Side-chain changes in a nanobody directed at Halobacterium Vng6269c

The surface of Vng6269c covered by the nanobody comprised a strand, the loop following it and a largely hydrophobic patch formed by neighbouring helices. All structures and binding changes described here were computed, not measured.

Target sequence: MTTHAPTAIPERTTEEWTVTQTDDVVQVTITRTVAPRNRVDGFLFDLFDADRDRKLVLDAVGATVWRACDGTNTVADIASRVADEHDAERVAPVEETLGHFLMQLGEKDLLRFEE

Starting nanobody: QVQLVESGGGLVQAGGSLRLSCAASGLTSSLSEMAWFRRAPGKEREFVAAISLSGGSTYYADSVKGRFTISRDHAKNTVSLQMNSLRPEDTAVYYCAALDKTYLPFSYGKEGYAYWGQGTRVTVSA

Modelled complex:
């Protein structure tokens, strides 16, 4: 799949995430729960109390992007915010890198896009 | 508990081609992405290319776009880097790296990659 258009509007698919700070680094941790597909799978999940919750940690720039994906900002708006809030050396080339990052989140079903 | 082993490095003349391979073993189901980095003499490691293990999406550093191709072997435990139109500035030790499913960096800096191979040397002569 190609990256999304600059006019696309990404929106988070979950509210289960937190902002954390370690030293001077801001991160986001997203919690995902894998739902059982049938009664047997559900029984095994309960029996093992296993890794049904999946955590995904985003770095400081990823956290900026994730927090901006509230259904009110275009990809272009988010690119501008990333460029404003972070050193160019870390984020350039912003549009291309952002497009790939958003596609990765979309592949994980963590974002939906309105085109 | 993931081991990465690179192969395919060597000496090649400018304009030539070389194919690197990276074999992953161990708990490979914990991986979300595999990538190639390189370190030229006197420089820090820099990103070269990455491939998502779930969606197959690829990403390349600007310096190698159109010349290098990352691909995943049908066996899914091997990632390859086809390097065409090689230049002397491509001379470096090339490292395979893998990203754990629990971390996703915005850009392809070396931070966040949990597993690294030993490296394979590529020398491109003028």
């Amino acid at each position: 799949m190609t990256t999304h258009a600059p006019t696309a509007i990404p929106e988070r698919t979950t509210e289960e995430w937190t902002v954390t700070q370690t030293d001077d680094v801001v991160q986001v941790t997203i919690t995902r729960t894998v739902a059982p597909r049938n009664r047997v799978d559900g029984f095994l999940f309960d029996l093992f109390d296993a890794d049904r919750d999946r955590k995904l940690v985003l770095d400081a720039v990823g956290a900026t992007v994730w927090r901006a994906c509230d259904g009110t900002n275009t990809v272009a708006d988010i690119a501008s915010r990333v460029a404003d809030e972070h050193d160019a050396e870390r984020v350039a080339p912003v549009e291309e890198t952002l497009g790939h990052f958003l596609m990765q989140l979309g592949e994980k079903d963590l974002l939906r896009f309105e085109e | 508990q993931v081991q990465l082993v690179e192969s395919g490095g060597g000496l090649v003349q400018a304009g030539g081609s070389l194919r690197l391979s990276c074999a992953a073993s161990g708990l490979t189901s914990s991986l979300s992405e595999m990538a190639w980095f390189r370190r030229a003499p006197g420089k820090e490691r820099e990103f070269v290319a990455a491939i998502s293990l779930s969606g197959g999406s690829t990403y390349y550093a600007d310096s190698v776009k159109g010349r290098f191709t990352i691909s995943r072997d049908h066996a899914k435990n091997t990632v390859s880097l086809q390097m065409n139109s090689l230049r002397p500035e491509d001379t470096a030790v090339y490292y395979c790296a893998a990203l754990d499913k629990t971390y996703l960096p915005f850009s392809y800096g070396k931070e966040g990659y949990a597993y690294w191979g030993q490296g394979t040397r590529v020398t491109v002569s003028a």

Numbering was sequential along each chain and followed no antibody scheme. At the start, binder T102 and L104 in CDR3 made backbone hydrogen bonds with target V57, while binder L104 and F106 lay against hydrophobic side chains. Each step modified the best design so far, called the parent.

Step 1 made S57→Y/F106→W. S57 in CDR2 had no lasting contact, whereas F106 lay against target V61, V65, V82, V91, T97, L98 and F101. Predicted affinity held about steady, and the parent was kept. W106 retained those partners and Y57 reached target M1 and M103, suggesting that larger rings fitted without net benefit.

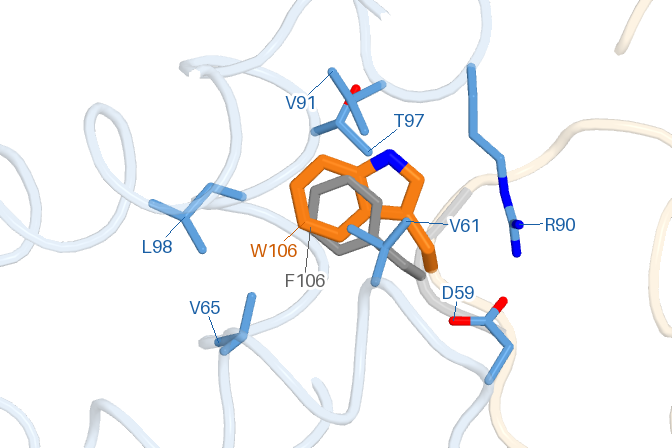
F106→W near target V61, V65 and L98, with the old side chain gray, the new one orange and target residues blue. Here and below, any dashes link polar atoms that lie close in one sampled model; the text goes by what most predictions agree on, which may be fewer bonds.

Step 2 made S57→A/Y59→R in CDR2, where only Y59 had a partner, target H100. The modelled complex appeared about as stable as the parent's, and the parent stayed. Neither new residue held a contact, but binder T102 reached target R52, perhaps offsetting the loss.

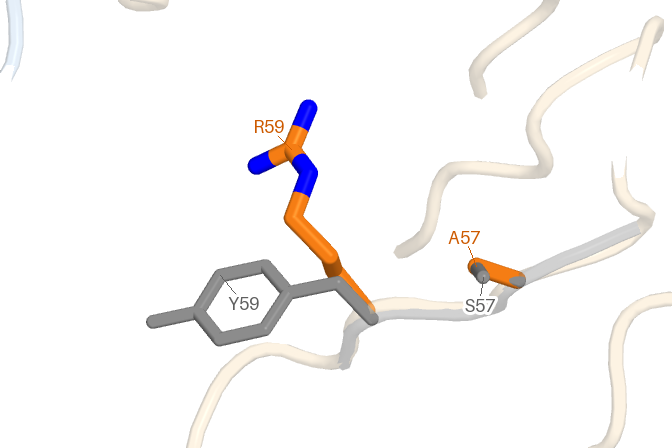
S57→A/Y59→R, with the old binder overlaid on the new pose.

Step 3, S57→D/T102→L, altered the free serine and the threonine paired with target V57. Predicted target engagement was reduced. The variant could not be placed reliably, leaving the cause unknown.

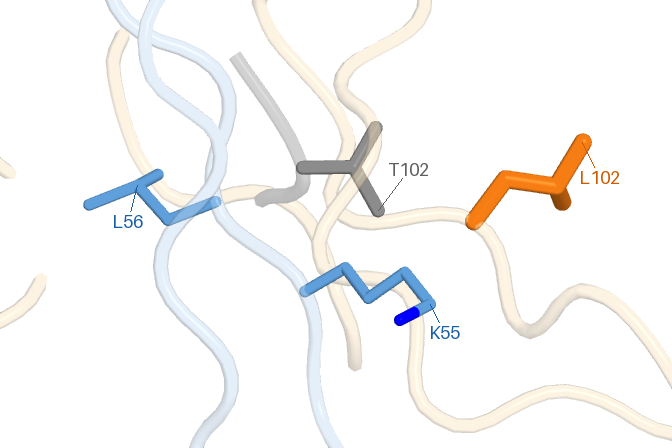
T102→L overlaid on the parent's pose, near target K55 and L56.

Step 4, T102→L/L104→H, replaced both backbone partners of target V57. L104 also touched target L56, L58, F101, Q104 and L105. The binder was predicted to adhere far less well. No dependable pose emerged, although polar histidine plausibly suited this greasy site poorly.

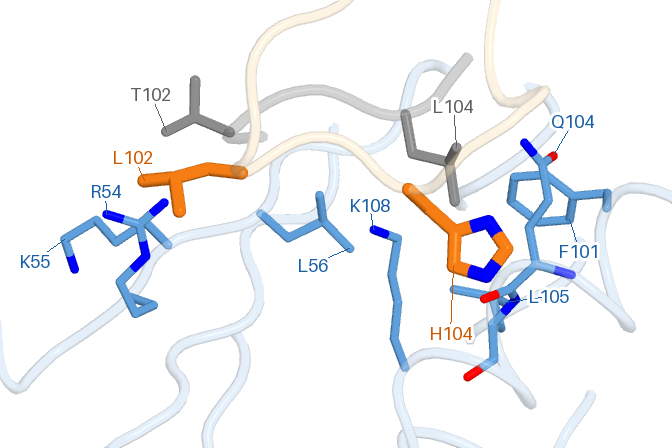
T102→L/L104→H overlaid on the parent's pose, near target L56, F101 and L105.

Step 5 made E33→N/S107→F. E33 in CDR1 had no stable partner, and S107 in CDR3 grazed target R90 and T97. Predicted binding improved greatly, and this variant became the parent. N33 hydrogen-bonded to target Q104, and F107 covered target V61 and V91. Binder D100 and K101 gained salt bridges to target R52 and D53, respectively, while binder E111 lost its bridge to target R90. Added hydrophobic burial and polar pairing may both have helped.

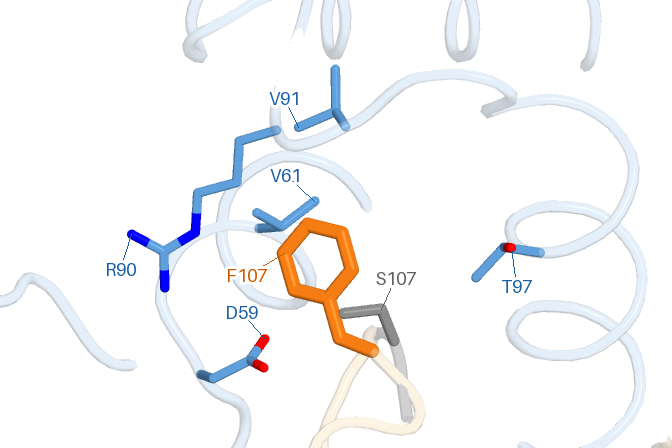
S107→F near target V61, R90, V91 and T97.

Step 6 made Y59→N/T102→N. Y59 had rested on target H100, and T102 on target R52. Predicted affinity fell. N59 held no contact, while N102 kept its backbone pairing and moved against target K55. Lost packing on the histidine was a possible cause.

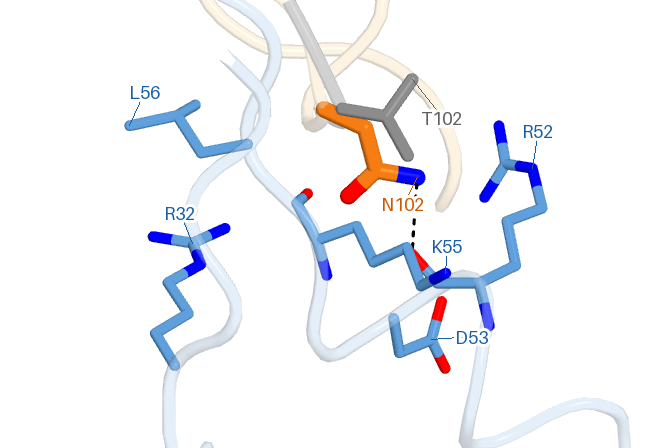
T102→N near target R52, D53 and K55.

Step 7, Y59→V/D100→Y, removed the ring on target H100 and the CDR3 carboxylate paired with target R52. The modelled complex appeared far less stable than the parent's. Its geometry was uncertain, so blaming either loss would be conjecture.

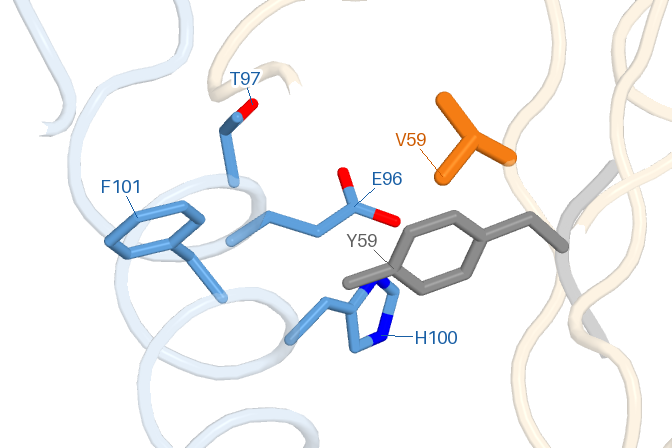
Y59→V near target E96, T97 and H100.

Step 8 made Y59→H/Y103→L. Y59 had touched target H100, and Y103 in CDR3 had covered target V57 and D59. Predicted engagement was greatly reduced. The binder sat differently, with H59 against target A88 and A92 and L103 unengaged, suggesting that one or both tyrosines had helped orient it.

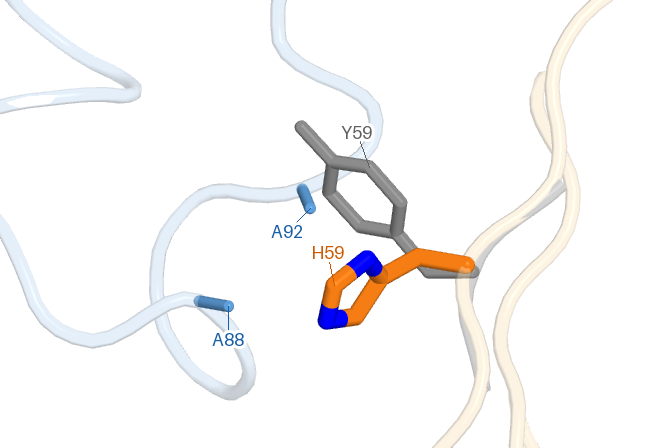
Y59→H near target A88 and A92, with the old binder overlaid on the new pose.

Step 9, Y103→V/Y108→Q, replaced the ring over target V57 and D59 and another CDR3 ring that brushed target T97 and H100. The binder was predicted to hold far less tightly. V103 only skimmed the strand, Q108 had no partner, and binder F107 left target V61. Valine was probably too short to replace tyrosine.

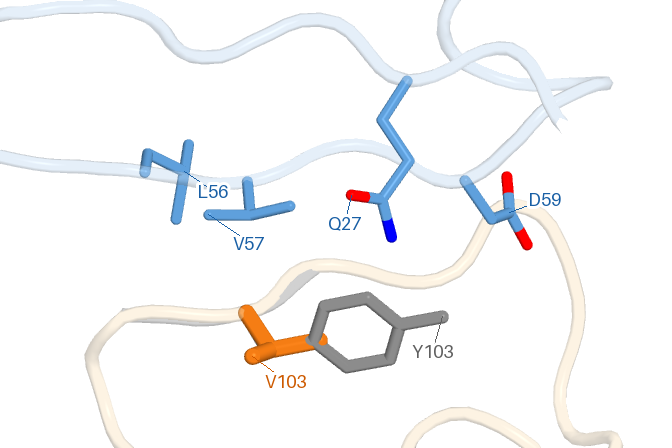
Y103→V near target L56, V57 and D59.

Step 10, Y103→L/Y108→F, changed the same tyrosines, one on the target strand and one grazing a helix. Predicted binding was severely impaired. The pose shifted, leaving L103 unengaged and F108 just reaching target V57 and D59. Losing Y103 was the likely common factor, although it was never changed alone.

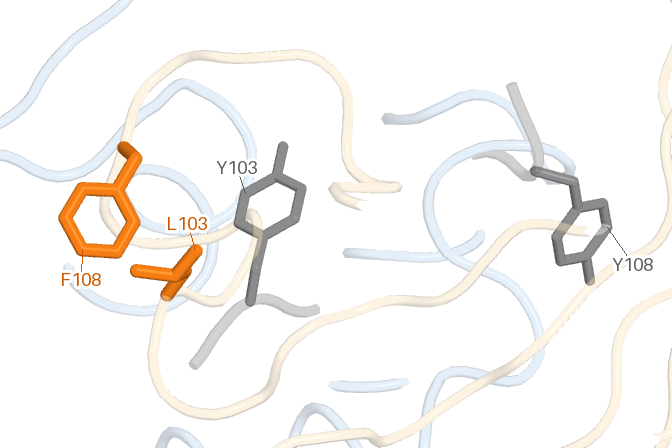
Y103→L/Y108→F, with the old binder overlaid on the new pose.

Step 11 made Y59→T/P105→Y. Y59 had leaned on target H100, and P105 in CDR3 had lightly touched target D59 and F101. Predicted affinity fell sharply. Y105 hydrogen-bonded to target Q27 and met target L58 and D59, but T59 was unengaged and the contacts with target R52 and D53 disappeared. Proline may have maintained a useful loop shape.

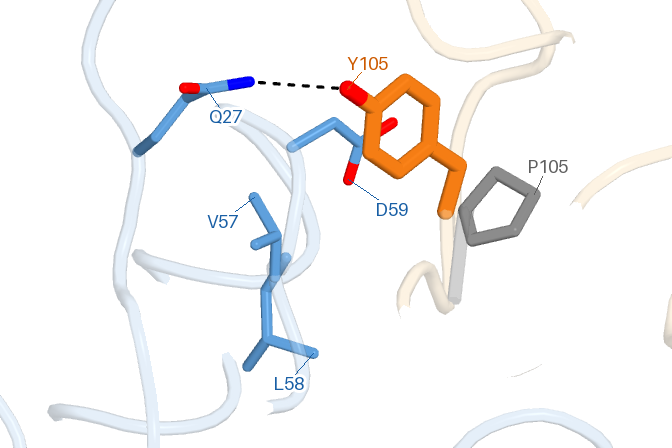
P105→Y near target Q27, L58 and D59.

Step 12 made S57→I/T102→N. In this parent, S57 hydrogen-bonded to target E107, and T102 contacted target R52 and V57. The modelled complex appeared more stable, and the variant became the parent. I57 lay against target H100, M103, Q104 and E107, with binder S54 taking over the hydrogen bond. N102 bonded to the backbone of target K55. Together these gains apparently outweighed the loss of binder D100's salt bridge.

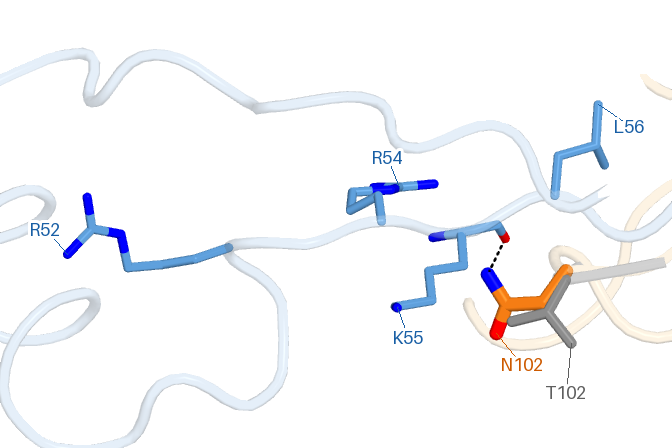
T102→N near target R52, K55 and L56.

Step 13, Y103→I/F106→I, replaced one ring on target V57 and another among target V61, V65, T97, L98 and F101. Predicted engagement dropped steeply. No trustworthy pose resulted, but isoleucine may have been unable to fill the space left by the rings.

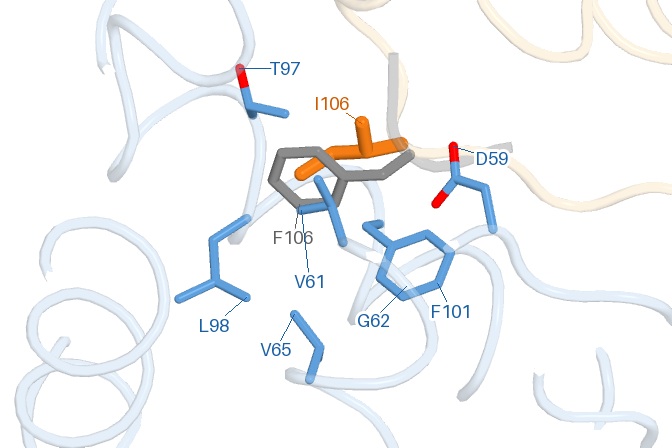
F106→I near target V61, V65, L98 and F101.

Step 14 made N33→R/I57→S. N33 had bonded to target Q104, and I57 had covered the helix around it. The binder was predicted to adhere less well. R33 kept the hydrogen bond, but S57 only grazed target E107 and binder S54 lost its bond there, pointing tentatively to weaker CDR2 contact.

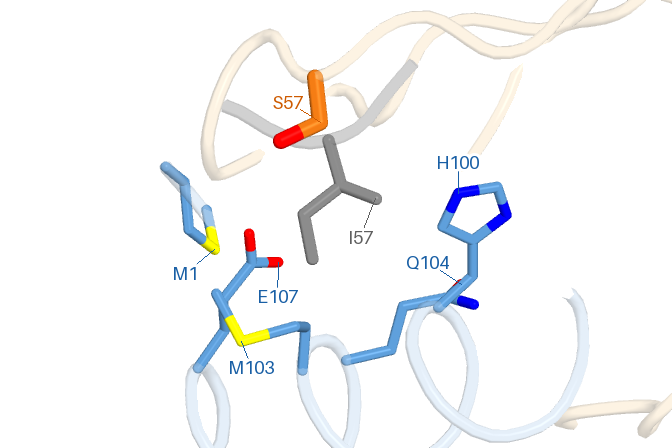
I57→S near target H100, M103, Q104 and E107.

Step 15 made N102→Q/F107→I. N102 had bonded to the backbone of target K55 and V57, and F107 had touched target V61, R90 and V91. Predicted binding was greatly impaired. The longer Q102 traded target K55 for the backbone of target R52, and I107 retained only target R90. Both altered reach and reduced burial could have contributed.

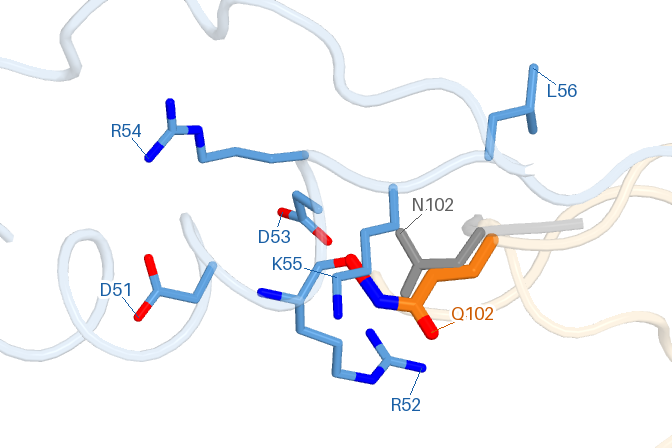
N102→Q near target R52, R54 and K55.

Step 16 made N102→T/Y108→I. N102 had engaged target K55, while Y108 by now rested on target T97 and hydrogen-bonded to target H100. Predicted affinity fell. T102 kept only its backbone pairing and I108 held no contact, so lost hydrogen bonds were a plausible cause.

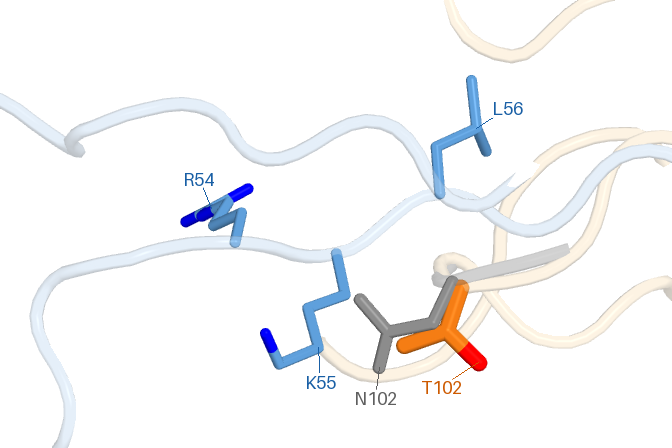
N102→T near target R54, K55 and L56.

Step 17 made T58→H/F107→K. T58 in CDR2 had brushed target H100, and F107 had covered target V61, R90 and V91. The modelled complex appeared less stable than the parent's. H58 stayed peripheral, while K107 touched target T97 and bonded to the backbone of target E89 and A92. These contacts seemingly did not compensate for the buried ring.

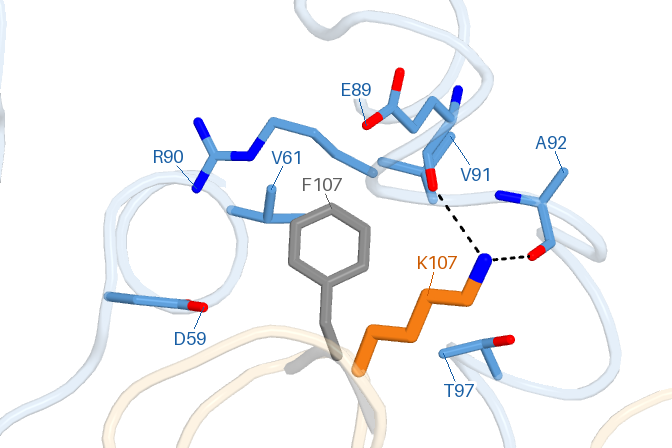
F107→K near target V61, E89, V91 and A92.

Step 18, Y59→N/Y108→N, replaced tyrosines that both contacted target H100, with Y108 also touching target T97. Predicted engagement improved, and the variant was kept. N59 both rested against and hydrogen-bonded to target H100, while N108 had no stable partner. Because N59 had made no such bond in step 6, removing Y108 may have freed the histidine, although the parents also differed.

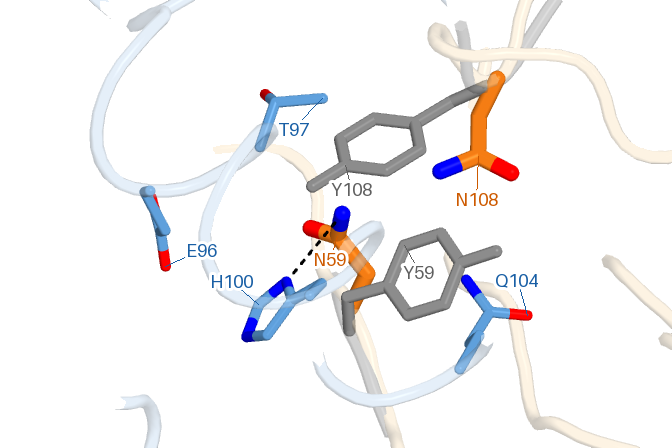
Y59→N/Y108→N near target E96, T97, H100 and Q104.

The best design overall came from step 18. It carried E33→N/S57→I/Y59→N/T102→N/S107→F/Y108→N and was predicted to bind far better than the start.

Final nanobody: QVQLVESGGGLVQAGGSLRLSCAASGLTSSLSNMAWFRRAPGKEREFVAAISLSGGITNYADSVKGRFTISRDHAKNTVSLQMNSLRPEDTAVYYCAALDKNYLPFFNGKEGYAYWGQGTRVTVSA

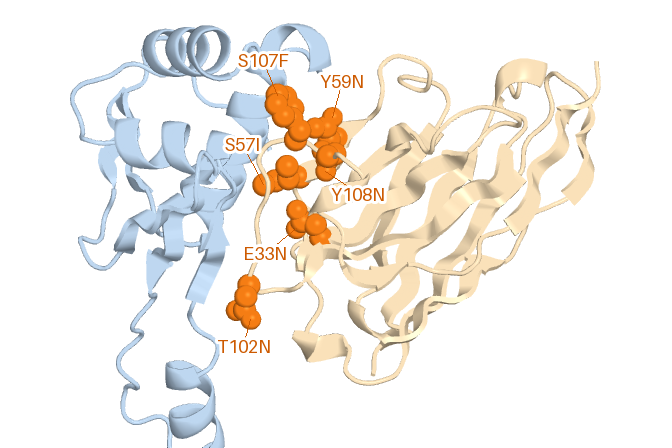
The final complex, with the target pale blue, the binder pale orange and side chains that differ from the start as orange spheres.

The predictions favored a CDR3 that paired its backbone with target V57 through positions 102 and 104 and surrounded that pairing with hydrophobic or aromatic side chains. Binder Y103 lay over the strand, L104 against target L58, F101 and L105, binder F106 among the helices, and binder F107 beside target V91. In CDR2, an aliphatic residue at 57 suited the helix around target M103. Compact polar residues served at the rim, with binder N33, S54, N59 and N102 bonding to target Q104, E107, H100 and K55, respectively. Binder K65 and K101 complemented target E96 and D53.

The predictions disfavored variants with non-aromatic replacements for binder Y103, F106 or F107, leucine or glutamine at 102, histidine at 104, or tyrosine at 100 or 105. Because changes came in pairs, these preferences remained inferences, and context mattered: Y59→N and T102→N lowered predicted binding together in one parent, yet both belonged to the best design.